The target is a Gemmatimonadota bacterium protein containing a glutamyl-tRNA reductase dimerisation domain. Its site is a largely helical patch, rich in arginine and histidine.

Target: MVPVLKELRDQMERVRADEVARALHRMHLSPEDRAQLEHFSQALLNKFLHQPTVALKEAAGAGRGYGLLEALKRLFGLGPRDDA

Starting antibody Fv: VH: QVQLQESGGGLVQPRGSLKLSCAASGFDFSKYDMNWVRQAPGKGLEWVARIEDKDYFSATYYADSVRDRFTISRDDSQSMLYLQMNNLKTEDTGIYYCVRELVPGILDYWGQGTTLTVSS VL: DIQLTQSPSSLAVSAGEKVTMNCKSSQNLYFSSTKKNDLAWYRQKPGQSPKLLIYWGSKRHSGVPDRFTGSGSGTDFTLTISSVQAEDLAVYYCKQDYNQVTFGGGTKLEIK

Structure prediction before any mutation:
Amino acid sequence: MVPVLKELRDQMERVRADEVARALHRMHLSPEDRAQLEHFSQALLNKFLHQPTVALKEAAGAGRGYGLLEALKRLFGLGPRDDA
Amino acid sequence: QVQLQESGGGLVQPRGSLKLSCAASGFDFSKYDMNWVRQAPGKGLEWVARIEDKDYFSATYYADSVRDRFTISRDDSQSMLYLQMNNLKTEDTGIYYCVRELVPGILDYWGQGTTLTVSS
Amino acid sequence: DIQLTQSPSSLAVSAGEKVTMNCKSSQNLYFSSTKKNDLAWYRQKPGQSPKLLIYWGSKRHSGVPDRFTGSGSGTDFTLTISSVQAEDLAVYYCKQDYNQVTFGGGTKLEIK
């Protein structure tokens, strides 16, 4: 569970950082507002990752983690490709 | 091969209007931000306007010197970029380049330019 | 607005010589989120449109000869041509897009 969740967060963090950089290229922001945009984007990512994290932990506790893990890997293209 | 071909330049009187066109080919036009950059005779480069791809709602951006006078637009079905220029001034004279933006901040491919002359 | 000051405004060198030109920004161009400097270099040969040489301060664009090197960070950037060739006769512009696109005034390189 932890390795897949870390890989998902790393993938989403790359998307977050790229989109924030894009926004900063377009907007005419003060240094203070640039920092607030960074914080906004980080908070948004954390909120999106909350439910997947909870769901995987709950499934692991119920002995159903493998199916959900494989679905997550396919949906987001994570981990080594065993491409079943 | 990426190709950008500008057209529509010419001689216009002050306060007149003109519309520039840029035909794009050799790449998926709809997936790229596009820009206009101009160059006054014997002078340096000046960014004029940007229009984002449709995933970013074709948002438009303008240099202060042209805001409210110029309108950038795109037709993704025809792979065309446009610049409508109104209330033209002599300082708008120059070569206008159609420019592709590979990723934010990187203007990687430039057309050959079309010349606008604003003179009475 | 972010101002880019290029120096020298012009220079002339012999083929084979090393050339260094500078671009100074009025503000730091480093994006901490991506860890990249928003500074690019363009070459404009006489009668031609500009062509991208370097982006992110130091990354060569595809097809650019390795004699072209971009360096520096923050506010001070340098373009170096290690062995100038006749075809390098051009005006060189730096550009930032950290905050509202601006170009430097250019450095004109002549070959003796």

Numbering is sequential along each chain. H: and L: mark the binder's heavy and light chains, and target residues have no prefix. Nothing here is measured: all structures and binding effects are model predictions. Each round mutates the template, the best design so far.

## Round 1

What do L:D97N and L:N99T do in CDR-L3?

Prediction: They are expected to reduce affinity, so the template stays. Originally, the L:D97 backbone hydrogen-bonds to H25, and L:N99 to H28. The variant has no reliable pose to show what changes.

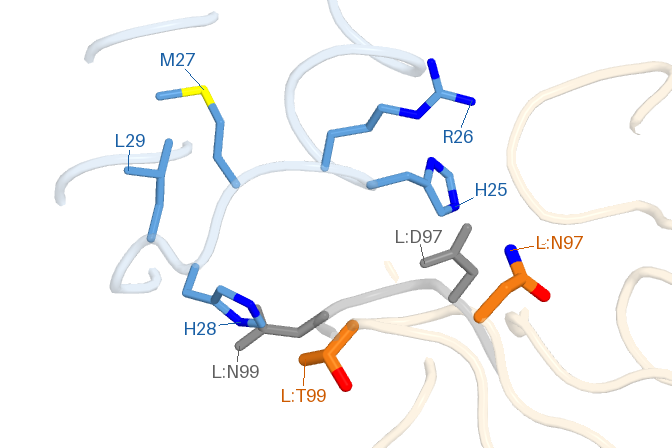
L:D97N and L:N99T near H25 and H28, with old side chains gray, new ones orange and target residues blue. In every panel, a dashed line is a polar contact in that particular model; the text counts only contacts that most of the models share.

## Round 2

How do H:D53I, L:F31L and L:S33V fare?

Prediction: A gain, giving a new template. In CDR-L1, L:V33 trades serine's hydrogen bond to E38 for packing against A17, V20 and A21, while L:L31 shifts from L24 and H25 to A21 and L24. Aliphatic side chains plausibly suit this nonpolar patch. L:D38 and L:D97 gain hydrogen bonds to H25, and H:I53 makes no lasting contact.

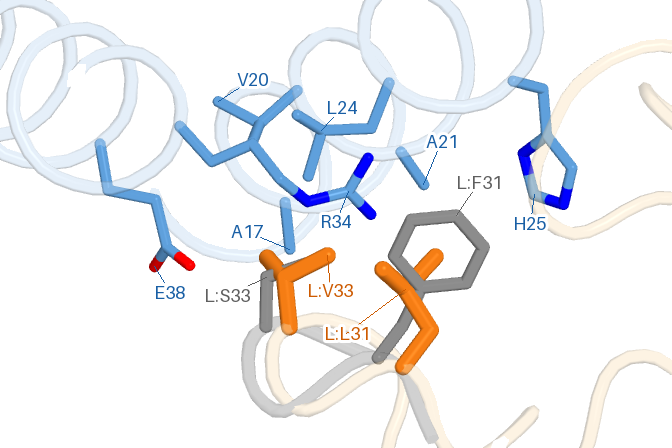
L:S33V and L:F31L beside A17, V20, A21 and L24.

## Round 3

What follows from H:E52Q, L:L31I, L:S32G and L:D97E?

Prediction: The variant is far less likely to bind, by the model, and cannot be placed reliably. Glutamine removes the charge that H:E52 pairs with R22 and R26, a possible cause, though the light-chain contacts with A21, L24 and H25 may also suffer.

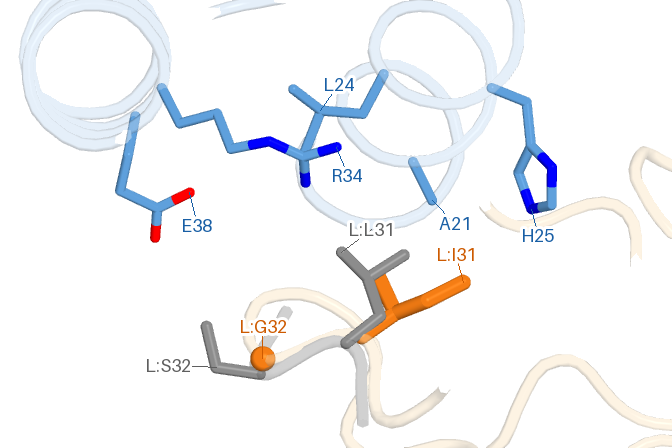
L:L31I and L:S32G near A21, L24 and E38.

## Round 4

What about L:D38R with L:Y98Q?

Prediction: A loss, with the pose uncertain. In the template, L:D38 hydrogen-bonds to H25 and L:Y98 lies against R34. Adding a positive charge near this basic site and removing an aromatic ring could each hurt.

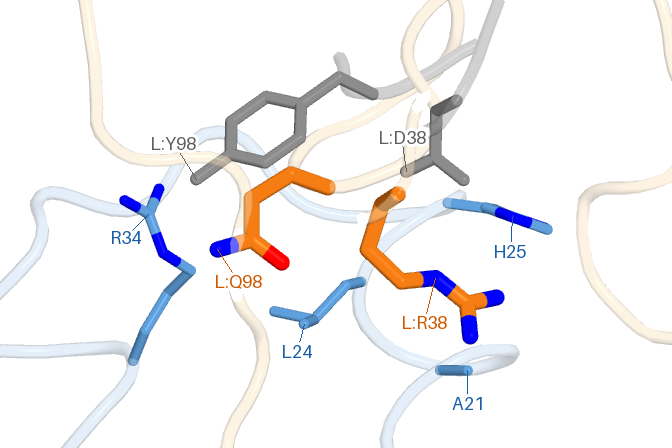
L:Y98Q and L:D38R near R34 and H25.

## Round 5

What happens when L:D97N is paired with L:V101D?

Prediction: The pair is expected to enhance affinity greatly and is carried forward. L:D101 hydrogen-bonds to H25, where valine made no steady contact, and the L:Q100 backbone joins in. L:N97 now only grazes H25, L:D38 lets go of it, and L:V33 leaves A21. The carboxylate seems better placed for this histidine at L:101.

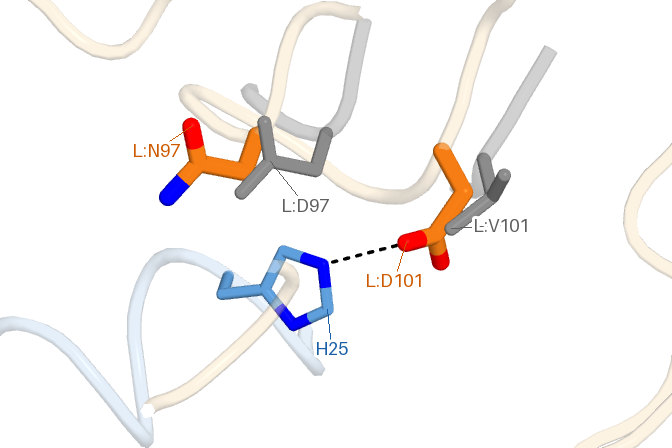
L:D97N and L:V101D around H25.

## Round 6

How does the design respond to H:D33S, H:E52Y, H:E101T and L:N99D?

Prediction: A large loss, leaving no dependable pose. The heavy-chain mutations remove the acids that form salt bridges with R26 and, for H:D33 and H:E52, with R22. That is the likeliest explanation, although L:N99, bonded to the L24 and M27 backbone, changes too.

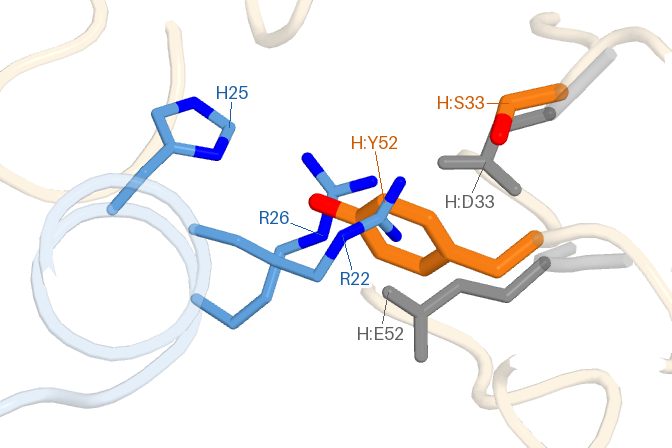
H:E52Y and H:D33S near R22 and R26, laid onto the template's pose.

## Round 7

What is the effect of L:L31G, L:S32E, L:T34S and L:Y98F?

Prediction: Affinity is expected to fall sharply. Glycine discards the leucine that rests on A21, and the ring against R34 loses its hydroxyl; L:S32 and L:T34 were only marginal contacts. Without a trustworthy pose, the cause stays open.

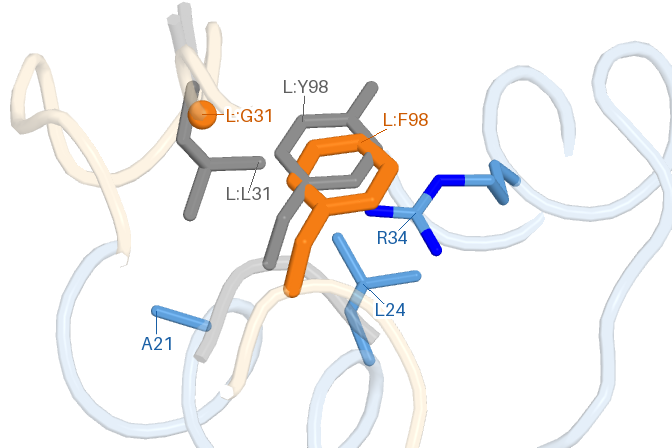
L:Y98F and L:L31G near R34, A21 and L24.

## Round 8

Where do H:D33Q and L:N99L lead?

Prediction: To a large loss and an unresolved pose. Glutamine cannot keep the H:D33 salt bridges to R22 and R26, and a leucine side chain cannot hydrogen-bond to the L24 and M27 backbone. Either could be responsible.

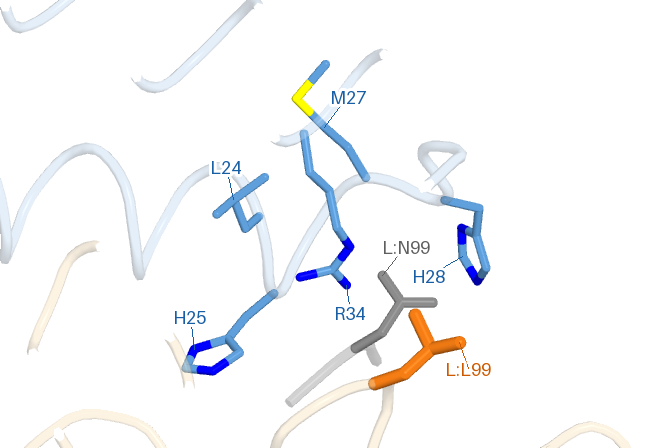
L:N99L beside L24, M27 and H28.

## Round 9

What do H:E52D, L:H61F and L:N99T bring?

Prediction: Essentially no change, so the template stays. The shorter H:D52 still pairs with R22 and R26. L:T99 keeps the hydrogen bond to the M27 backbone but not to L24, and L:61, in CDR-L2, has no steady contact either way.

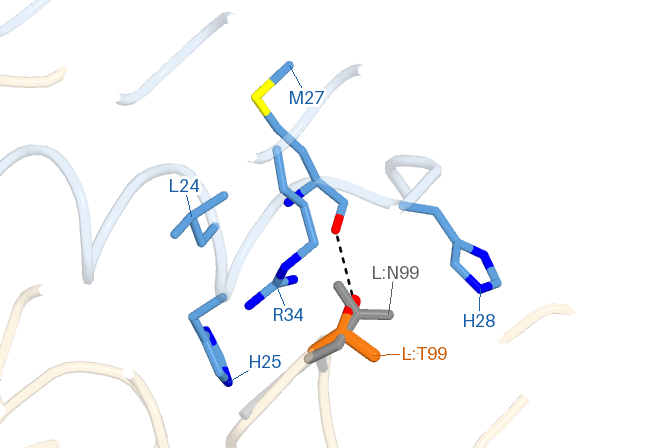
L:N99T beside L24, M27 and H28.

## Round 10

And H:E52D together with L:D101V?

Prediction: Binding is much less likely, by the model. H:D52 retains its salt bridges, but L:V101 cannot hydrogen-bond to H25, and an L:Q100 backbone bond to H25 goes too. L:V33 regains A21. Since round 9 tolerates H:E52D, the missing L:D101 is the probable cause.

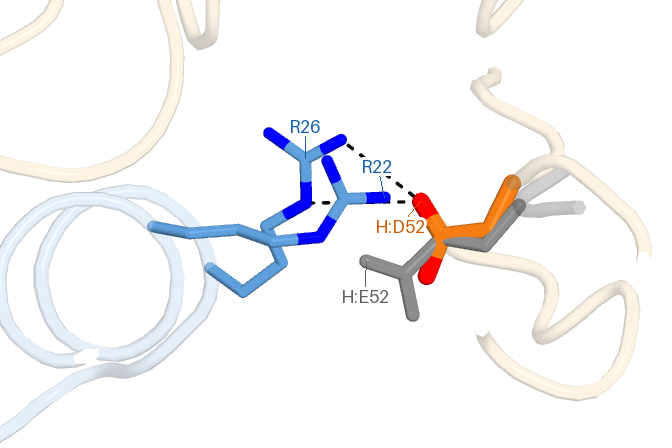
H:E52D facing R22 and R26.

## Round 11

How do H:Y56L, L:L31I and L:Y98F compare with the template?

Prediction: They are expected to reduce affinity substantially, and no firm pose emerges. H:Y56, in CDR-H2, hydrogen-bonds to E19 and lies against E19 and R22; leucine offers neither hydroxyl nor ring. The other mutations alter side chains touching A21 and R34, so blame cannot be assigned.

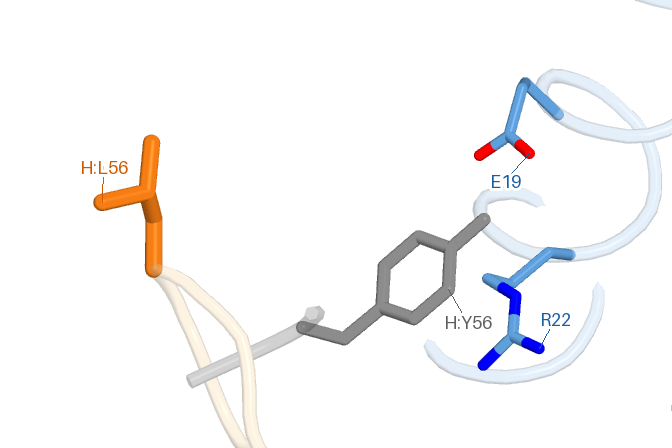
H:Y56L near E19 and R22, laid onto the template's pose.

## Round 12

What comes of H:P104L and L:N97D?

Prediction: A loss. In CDR-H3, leucine keeps proline's contacts with R22 and H25 and adds A21. L:D97 hydrogen-bonds to H25 again, but L:Q100 and L:D101 lose their bonds to it. This suggests that the two arrangements around H25 compete, though the leucine may also contribute.

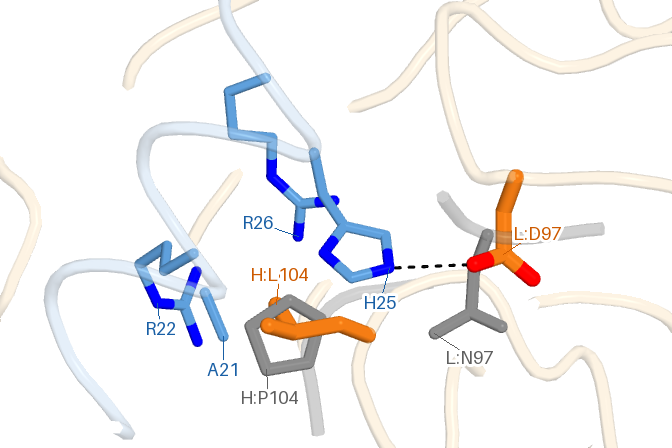
H:P104L and L:N97D around A21, R22 and H25.

## Round 13

What if H:Y56I, L:Y98F and L:D101T are combined?

Prediction: A large loss, with no convincing pose. The tyrosine at E19 and R22 and the carboxylate at H25 both disappear. L:Y98F recurs in heavy losses, but never alone, so its own effect is unknown.

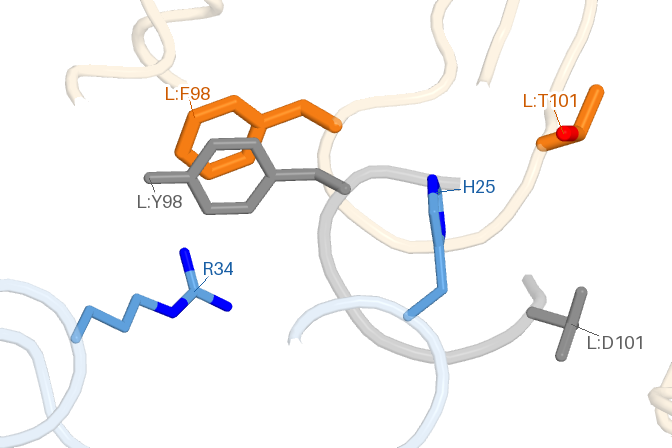
L:Y98F and L:D101T near R34 and H25.

## Round 14

How do H:E52D, L:H61F, L:N99T and L:Q100G fare?

Prediction: The variant is more likely to bind, by the model, and becomes the template. Only L:Q100G separates it from round 9, so glycine makes the difference in this background. L:G100 keeps the backbone bonds to H25, and L:T99 reaches the backbone of both L24 and M27. Glycine's flexibility may help the loop settle.

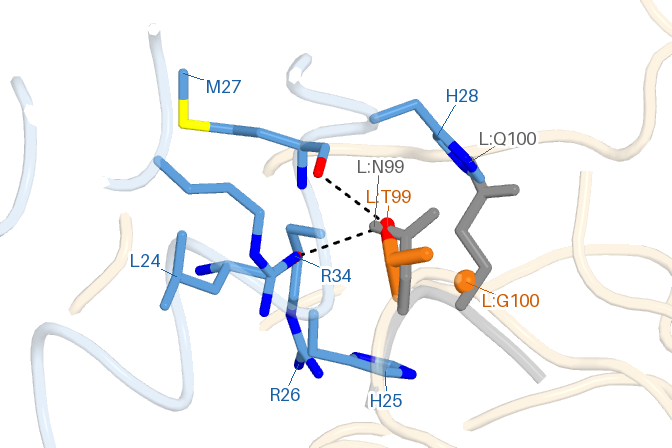
L:N99T and L:Q100G along L24, H25, M27 and H28.

## Round 15

What results from H:R50P, L:N97F and L:G100D?

Prediction: Affinity is expected to drop steeply. Proline removes a positive charge near R26, yet H:D52 loses its salt bridge to R22. L:D100 engages H28 in place of glycine's backbone bonds to H25, L:F97 only brushes H25, and L:T99 releases L24. New hydrogen bonds to E38 and R34 apparently fail to compensate.

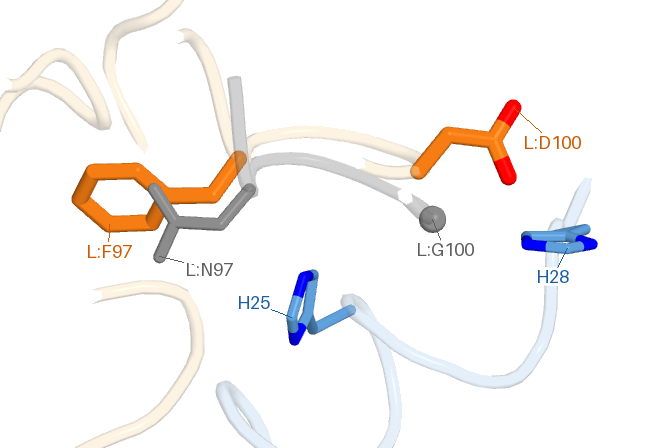
L:G100D and L:N97F near H25 and H28.

## What the target wants

The best design comes from round 14 and is predicted to bind far better than the start. It carries H:E52D, H:D53I, L:F31L, L:S33V, L:H61F, L:D97N, L:N99T, L:Q100G and L:V101D.

Final design: VH: QVQLQESGGGLVQPRGSLKLSCAASGFDFSKYDMNWVRQAPGKGLEWVARIDIKDYFSATYYADSVRDRFTISRDDSQSMLYLQMNNLKTEDTGIYYCVRELVPGILDYWGQGTTLTVSS VL: DIQLTQSPSSLAVSAGEKVTMNCKSSQNLYLSVTKKNDLAWYRQKPGQSPKLLIYWGSKRFSGVPDRFTGSGSGTDFTLTISSVQAEDLAVYYCKQNYTGDTFGGGTKLEIK

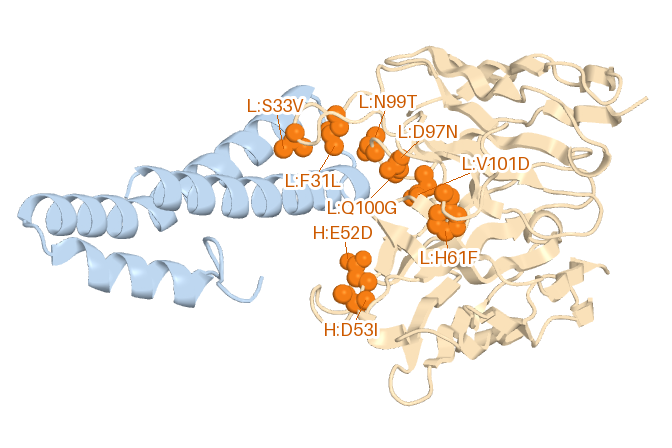
The final complex, with the target pale blue, the binder pale orange and side chains that differ from the start as orange spheres.

The predictions favor acids at H:33, H:52 and H:101 facing the R22 and R26 pair, with aspartate or glutamate serving at H:52. For H25 they favor L:D101 and the backbone of L:G100, alongside a neutral L:N97. Asparagine or threonine at L:99 binds the L24 and M27 backbone, and aliphatic L:L31 and L:V33 cover A17, V20 and A21. H:Y56, H:P104 and L:Y98 look worth keeping, though none is tested alone.

By the model, avoid neutralising the heavy-chain acids, replacing L:D101, or crowding the CDR-L3 backbone away from H25.